# Mutational analysis of a minibinder against a MerR-type protein

The target is a bacterial HTH merR-type domain-containing protein.

Target sequence: MQRIPEEVLDRIEREHAQGITSSDILELFAAHGIKFSEATLRKYVQLGLLPRSVRVGRKGKHQGSQGMYPATVVRQVQRIKEMMAQDYTIEEIQREFLFVRGDIEELERTMAKVFNALRDAAKDRRSETSGRAIAQDLASAESLARELVAKLALIEERLMAQARLTKQAASS

Starting minibinder sequence: SAELLADALEAMDADLVAYLQRQMENGDPEAYGRIYEAYLEDDMRDVLEDWRRRARSGESPSRSRSR

All structures and binding effects described here are predicted by computation, and none is measured experimentally.

## Y19W

Y19W is disfavored by the calculation relative to the starting design, which serves as the first parent. Binder Y19, in helix 2, lies against target M84, Y88 and I90 and hydrogen-bonds to the backbone of Y88 and I90. The mutant cannot be placed reliably on the target. Tryptophan is larger and has no hydroxyl, so it probably cannot reproduce this combination of packing and polar contacts.

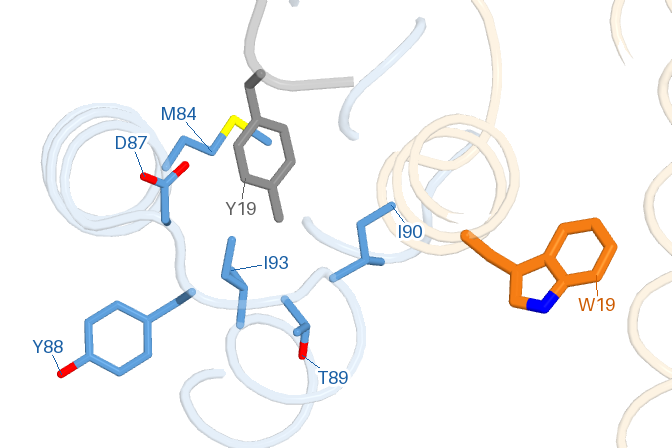
Y19W overlaid on the parent's pose, with the old side chain in gray, the new one in orange and target residues, including M84, Y88 and I90, in blue. Throughout, dashed lines are the polar contacts of just the one model drawn; only those that persist from model to model count as bonds in the text.

## A11Q + D15P

Predicted binding is reduced by A11Q + D15P. In the parent, A11 in helix 1 only grazes target S37 and A39, whereas D15 in helix 2 forms a salt bridge with target K81. The mutant has no well-defined binding mode. Proline removes the charge and may disturb the helix, making it the likelier cause, although this mutant does not separate the two mutations.

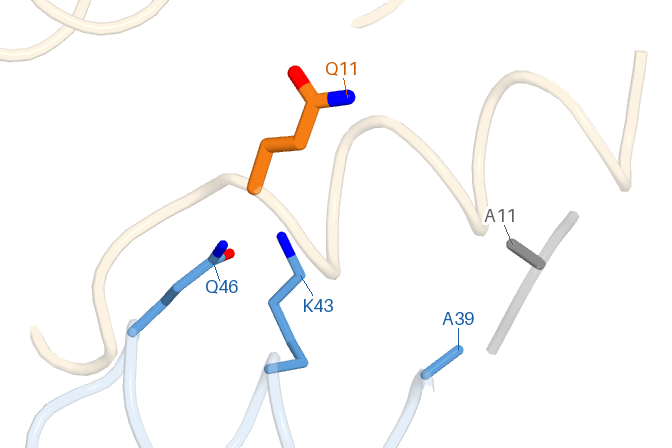
A11Q overlaid on the parent's pose, near target A39, K43 and Q46.

## D13Q + R34W

D13Q + R34W is predicted to destabilize the complex. Binder D13, in the loop before helix 2, contacts target F36 and hydrogen-bonds to S37 and T40. Binder R34, in helix 3, rests on target I90 and hydrogen-bonds to Q94. Either mutation could disrupt these polar interactions, and the mutant's placement is too uncertain to show which does.

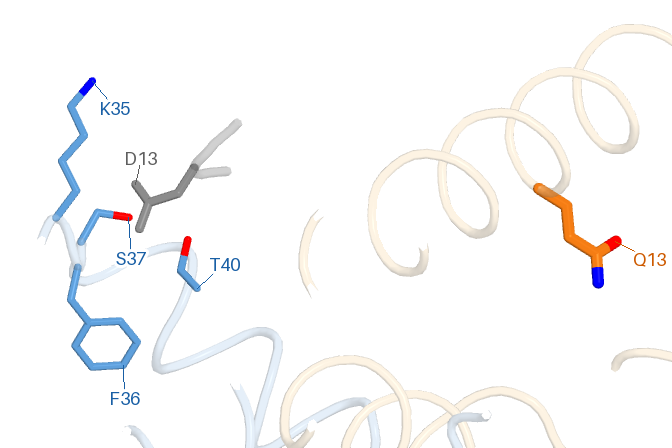
D13Q superimposed on the parent's pose, with target K35, F36, S37 and T40.

## R34Y + Y39K

With R34Y + Y39K, both in helix 3, predicted binding is essentially unchanged, and the parent is retained. Binder Y34 takes over the arginine's contact with target I90 and its hydrogen bond to Q94, suggesting that a positive charge is not required there. Binder K39 gives up the contact that Y39 makes with target K43, at no apparent net cost.

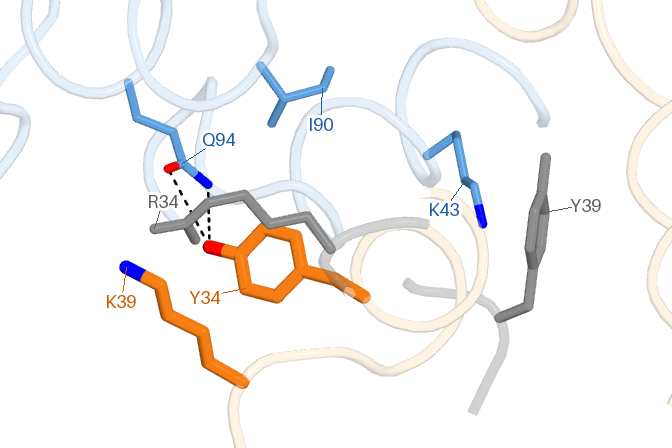
R34Y + Y39K with target K43, I90 and Q94.

## D13N

The D13N mutant is inferior by the score. No dependable model of its complex emerges, although asparagine is nearly the same size as aspartate. The parent's carboxylate can accept hydrogen bonds from the target S37 backbone and the S37 and T40 hydroxyls. An amide loses the charge and turns an acceptor into a donor, which probably suits this donor-rich site poorly.

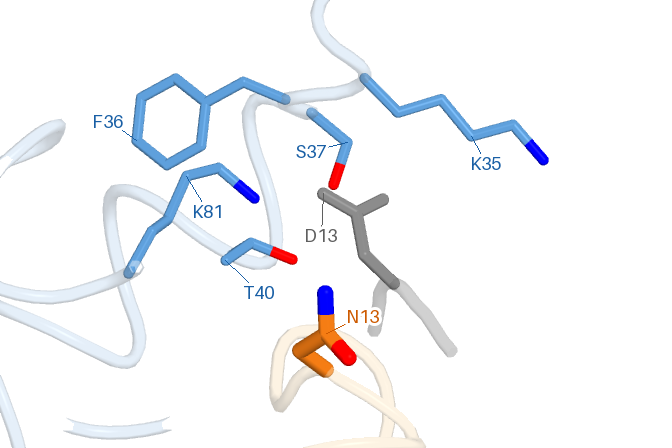
D13N overlaid on the parent's pose, near target F36, S37, T40 and K81.

## D13M + Y39Q

The calculation disfavors D13M + Y39Q. Methionine cannot replace the side-chain hydrogen bonds of binder D13 to target S37 and T40, and glutamine removes the ring that lies against target K43. The mutant's orientation is unresolved. Given the D13N result, losing the aspartate may be explanation enough.

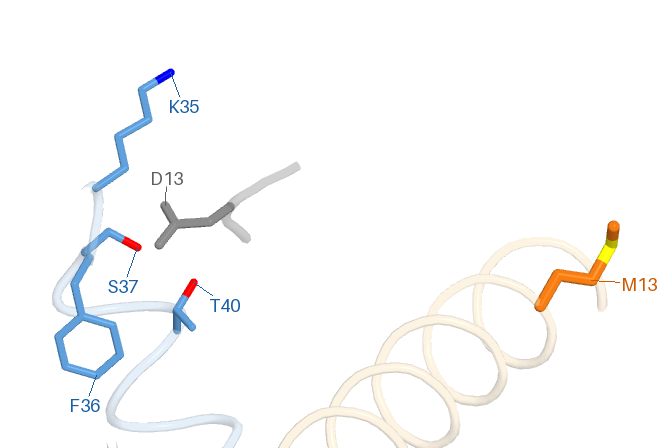
D13M placed on the parent's pose, beside target K35, F36, S37 and T40.

## L20Y

L20Y reduces predicted binding. Binder L20, in helix 2, makes only marginal contact with target L47 and I90, and the mutant yields no reliable complex. So little contact does not explain the loss, though the larger ring might disturb packing between the binder's own helices.

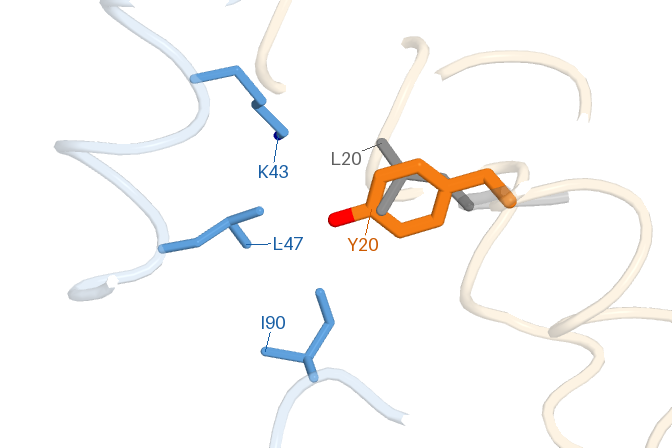
L20Y with target K43, L47 and I90.

## L16F

L16F is predicted to stabilize the complex, and this mutant becomes the parent. Binder L16, in helix 2, sits among target T40, K43, Y44 and M84. Phenylalanine keeps these neighbors and also reaches target L47, while binder R22 adds packing against target D87. The aromatic ring probably fills this largely nonpolar pocket more completely than leucine does.

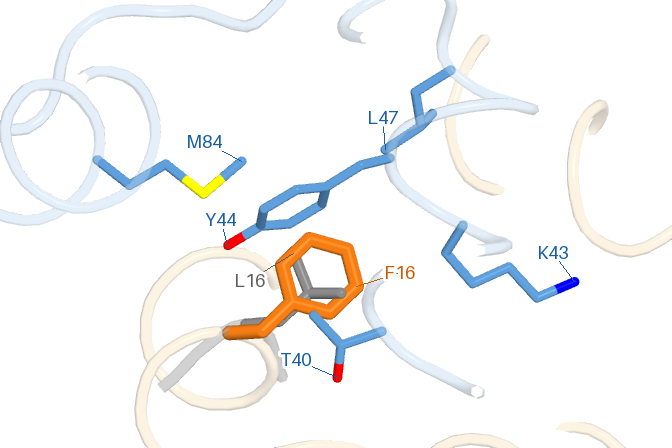
L16F among target T40, K43, Y44, L47 and M84.

## A31Y

A31Y is strongly favored by the calculation and is carried forward. In helix 3, binder A31 scarcely reaches target I90, whereas tyrosine packs against it. The binder also shifts: Y32 gains a hydrogen bond to the target I90 backbone, and the E10 backbone and D13 engage target K35. In exchange, binder D13 loses some hydrogen bonding to target S37 and T40, and binder F16 leaves target L47. The gain may reflect both better burial of target I90 and the new orientation.

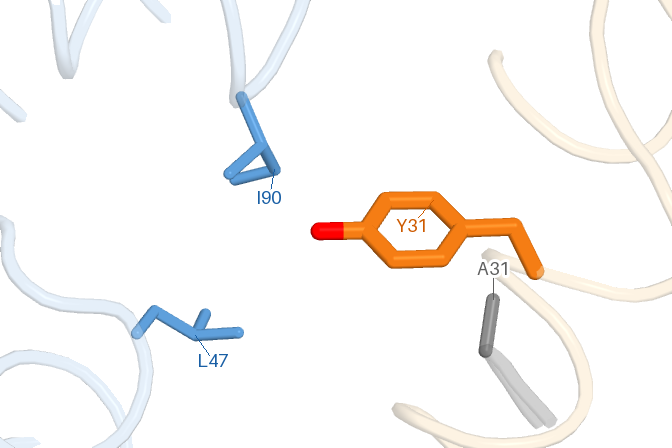
A31Y near target L47 and I90, with the previous binder overlaid on the new pose.

## F16Q + I35Y

Predicted binding is greatly reduced by F16Q + I35Y. Binder Q16 contacts target T40 and hydrogen-bonds to Y44, but lacks the phenylalanine's packing against target K43 and M84. In helix 3, binder Y35 stays against target L47 and trades the isoleucine's packing on K43 for a hydrogen bond through its own backbone. The new polar contacts seem a poor substitute for nonpolar burial, although either mutation may contribute.

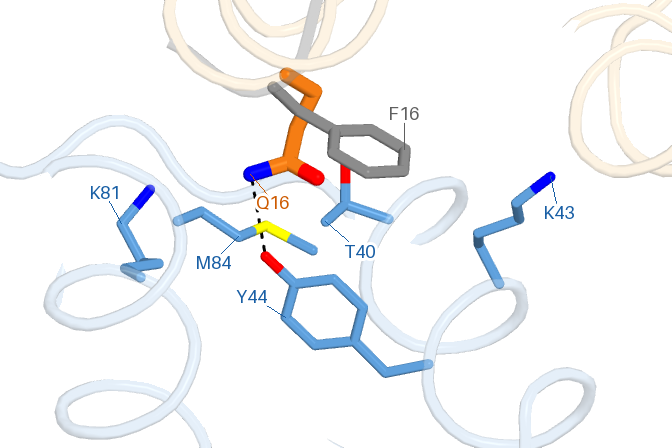
F16Q with target T40, K43, Y44, K81 and M84.

## Y19W in the L16F + A31Y parent

In this background, Y19W leaves predicted binding about the same and is not adopted. Binder W19 retains packing against target M84 and I90 and the hydrogen bond to the Y88 backbone, but loses packing on Y88 and the bond to I90. The same mutation is disfavored in the starting design, so the additional contacts of this parent may make it more tolerant.

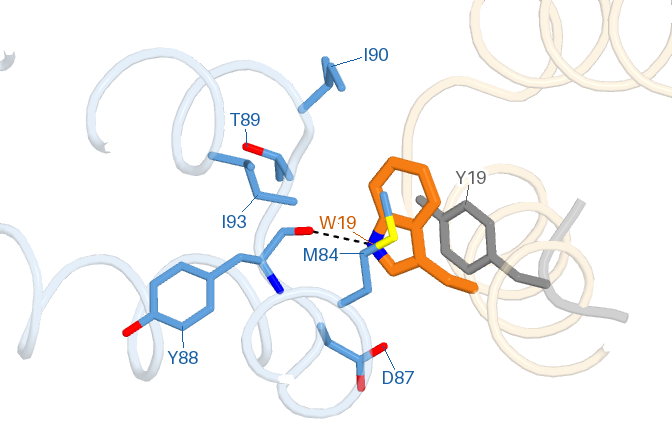
Y19W beside target M84, Y88, I90 and I93.

## A14V + Y19R

A14V + Y19R is far inferior by the score. Binder A14, at the start of helix 2, only brushes target K35, while binder Y19 is closely engaged with target M84, Y88 and I90. No credible binding mode is found for the mutant. A flexible, charged arginine probably suits the tyrosine's site badly, but a contribution from valine cannot be excluded.

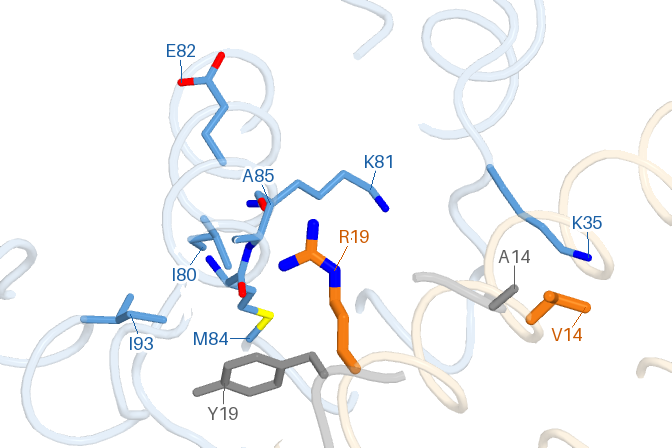
A14V + Y19R overlaid on the parent's pose, near target K35, K81, M84 and I93.

## Y31F

Y31F is predicted to destabilize the complex severely. Binder F31 no longer packs against target I90 and only skims E91. Farther away, binder Y39 loses target K43, binder D46 loses its salt bridge to target R42, and binder D13 trades contact with target K35 for S37. The hydroxyl appears to matter, but Y31 shows no hydrogen bond to the target, so the contacts do not reveal why.

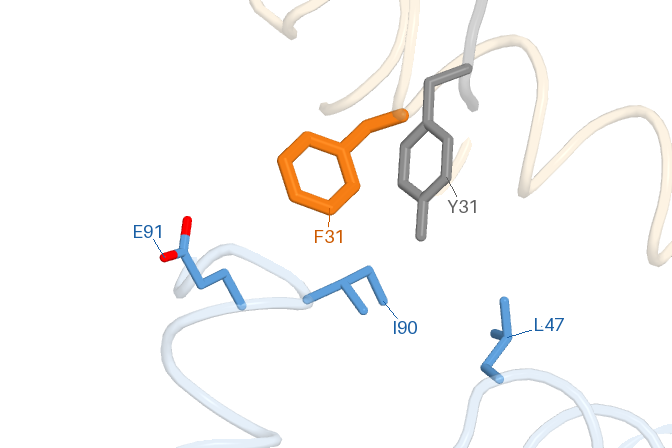
Y31F with target L47, I90 and E91.

## D13A + R22I

The calculation strongly disfavors D13A + R22I. Alanine removes the binder carboxylate that bonds to target T40 and the S37 backbone. Isoleucine can form neither the salt bridge from binder R22, in helix 2, to target D87 nor its hydrogen bond to the M84 backbone. The mutant cannot be positioned with confidence, plausibly because separate polar anchors are removed together.

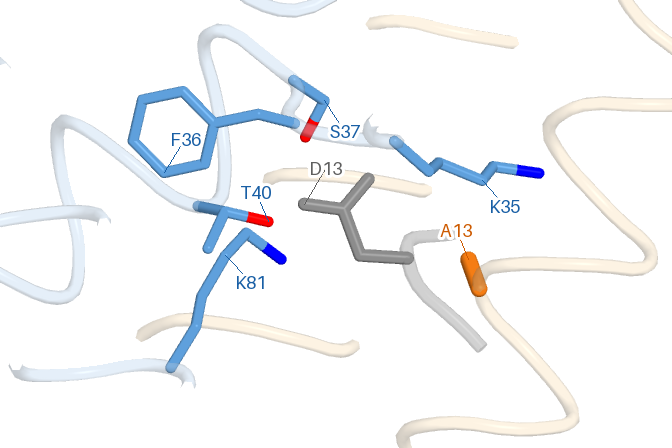
D13A superimposed on the parent's pose, with target K35, F36, S37 and T40.

## Y32F

Y32F sharply reduces predicted binding. Binder Y32, in helix 3, lies against target I90 and hydrogen-bonds to its backbone, whereas F32 makes no persistent contact with the target. The binder shifts, regaining some loop contacts of the starting design, while its E10, I35 and Y39 lose target K35, K43 and A39, respectively. Because only the hydroxyl is removed, its hydrogen bond probably helps hold the parent's orientation.

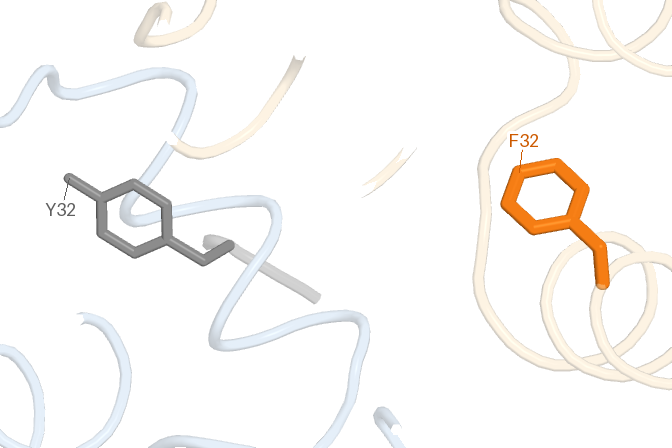
Y32F with the previous binder overlaid on the new pose and no target residue near enough to be drawn.

## F16V + R22Y

F16V + R22Y is predicted to destabilize the complex substantially. Binder V16 loses the ring's packing against target K43, Y44 and M84, making only glancing contact with T40 and Y44. Binder Y22 still touches target D87 but lacks the salt bridge and the bond to the M84 backbone, and binder I35 loses target K43. An underfilled pocket and a missing charge pair are both plausible causes.

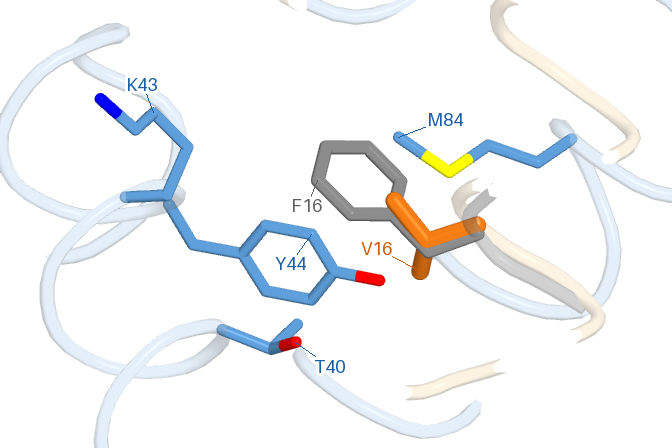
F16V among target T40, K43, Y44 and M84.

## A11Q

A11Q alone is roughly neutral in the calculation, so the parent stands. The residue remains peripheral, brushing target S37 instead of K35. Binder D13 loses its packing on target F36 and its hydrogen bonds to S37 and T40, but gains a salt bridge with K81, which may compensate. This result points to D15P as the liability in A11Q + D15P, although the parents differ.

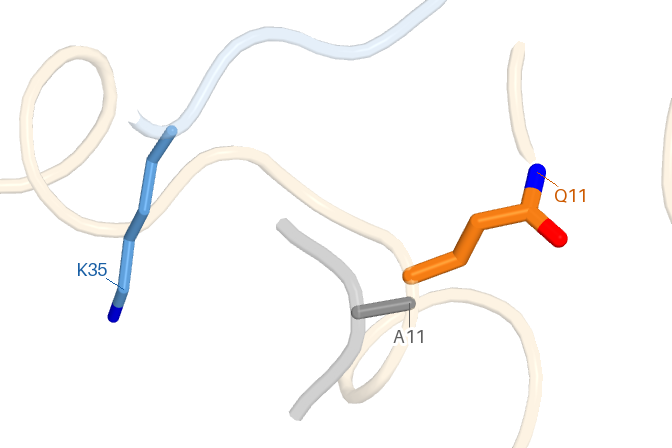
A11Q near target K35.

## A14P + D43T

Predicted binding is improved by A14P + D43T, and both mutations pass into the parent. Binder P14 packs against target K35, which alanine hardly reaches, while binder D13 gives up that contact. Proline is often well accommodated at the start of a helix and may stiffen this junction. Binder position 43, in helix 3, remains in marginal contact with target A39. The contacts point toward the proline, but neither mutation is tested alone.

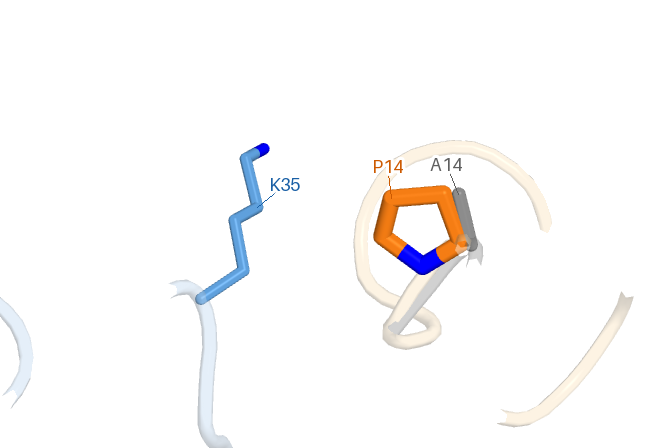
A14P beside target K35.

## A11S + Y39R

A11S + Y39R is markedly inferior by the score and is not retained. Binder S11 loses the alanine's faint contact with target S37. Binder Y39 lies against target A39 and T40 and hydrogen-bonds to T40; arginine keeps that bond, adds one to S37 and packs against A39 and K43. Binder D13 also gains a bond to target S37. These contacts do not explain the large loss, though a positive charge near target K43 might be unfavorable in this orientation.

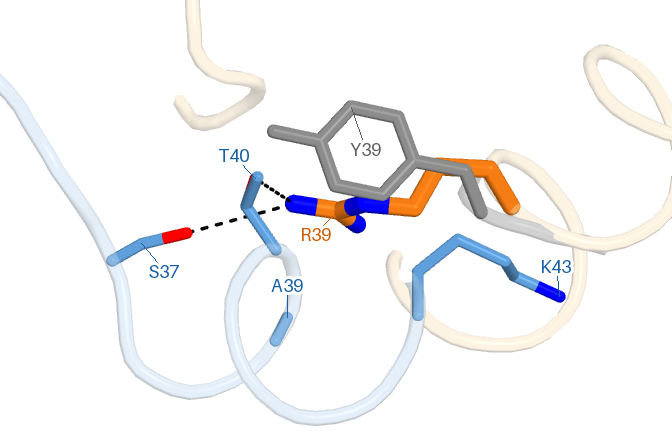
Y39R with target S37, A39, T40 and K43.

## Final design and target preferences

The best design carries A14P + L16F + A31Y + D43T, and its predicted binding is greatly improved over the start, with a confidently modelled interface.

Final minibinder sequence: SAELLADALEAMDPDFVAYLQRQMENGDPEYYGRIYEAYLEDTMRDVLEDWRRRARSGESPSRSRSR

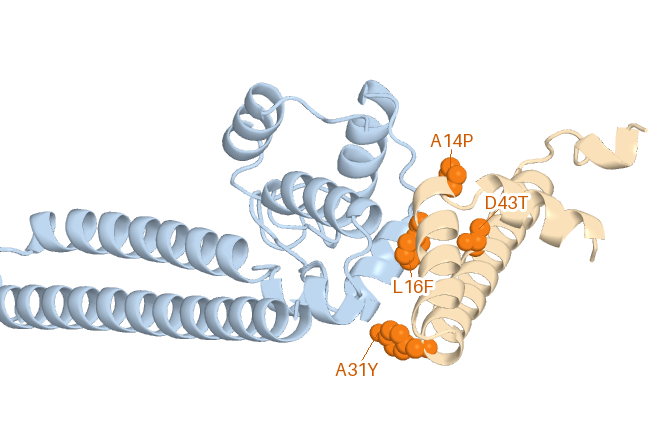
The whole final complex, with the target in pale blue, the binder in pale orange and the side chains that differ from the start as orange spheres.

The predictions favor an aromatic core over the target's nonpolar surface. At binder position 16, phenylalanine is preferred to leucine in the pocket formed by target T40, K43, Y44 and M84. Binder Y19, Y31 and Y32 gather around target I90, with Y19 and Y32 also bonding to the target backbone. Tryptophan is tolerated at position 19 in the L16F + A31Y background, but phenylalanine is strongly disfavored at both 31 and 32. Binder I35 extends the packing to target K43 and L47, and binder Y39 to target A39 and T40.

Around this core, the favored design matches the target's polar groups. Binder position 13 calls for aspartate beside target S37 and T40, where even asparagine is disfavored. Binder D15, R22 and D46 pair with target K81, D87 and R42, respectively, although none of these salt bridges is tested in isolation. Proline at binder position 14 is favored together with threonine at 43, and positions 11 and 34 tolerate some variation.

The predictions argue against removing the binder's D13 carboxylate or the Y31 and Y32 hydroxyls, and against tyrosine at position 20. With the weaker evidence of paired mutations, they also discourage small or polar residues at 16, proline at 15, arginine at 19 or 39, and loss of the arginine at 22.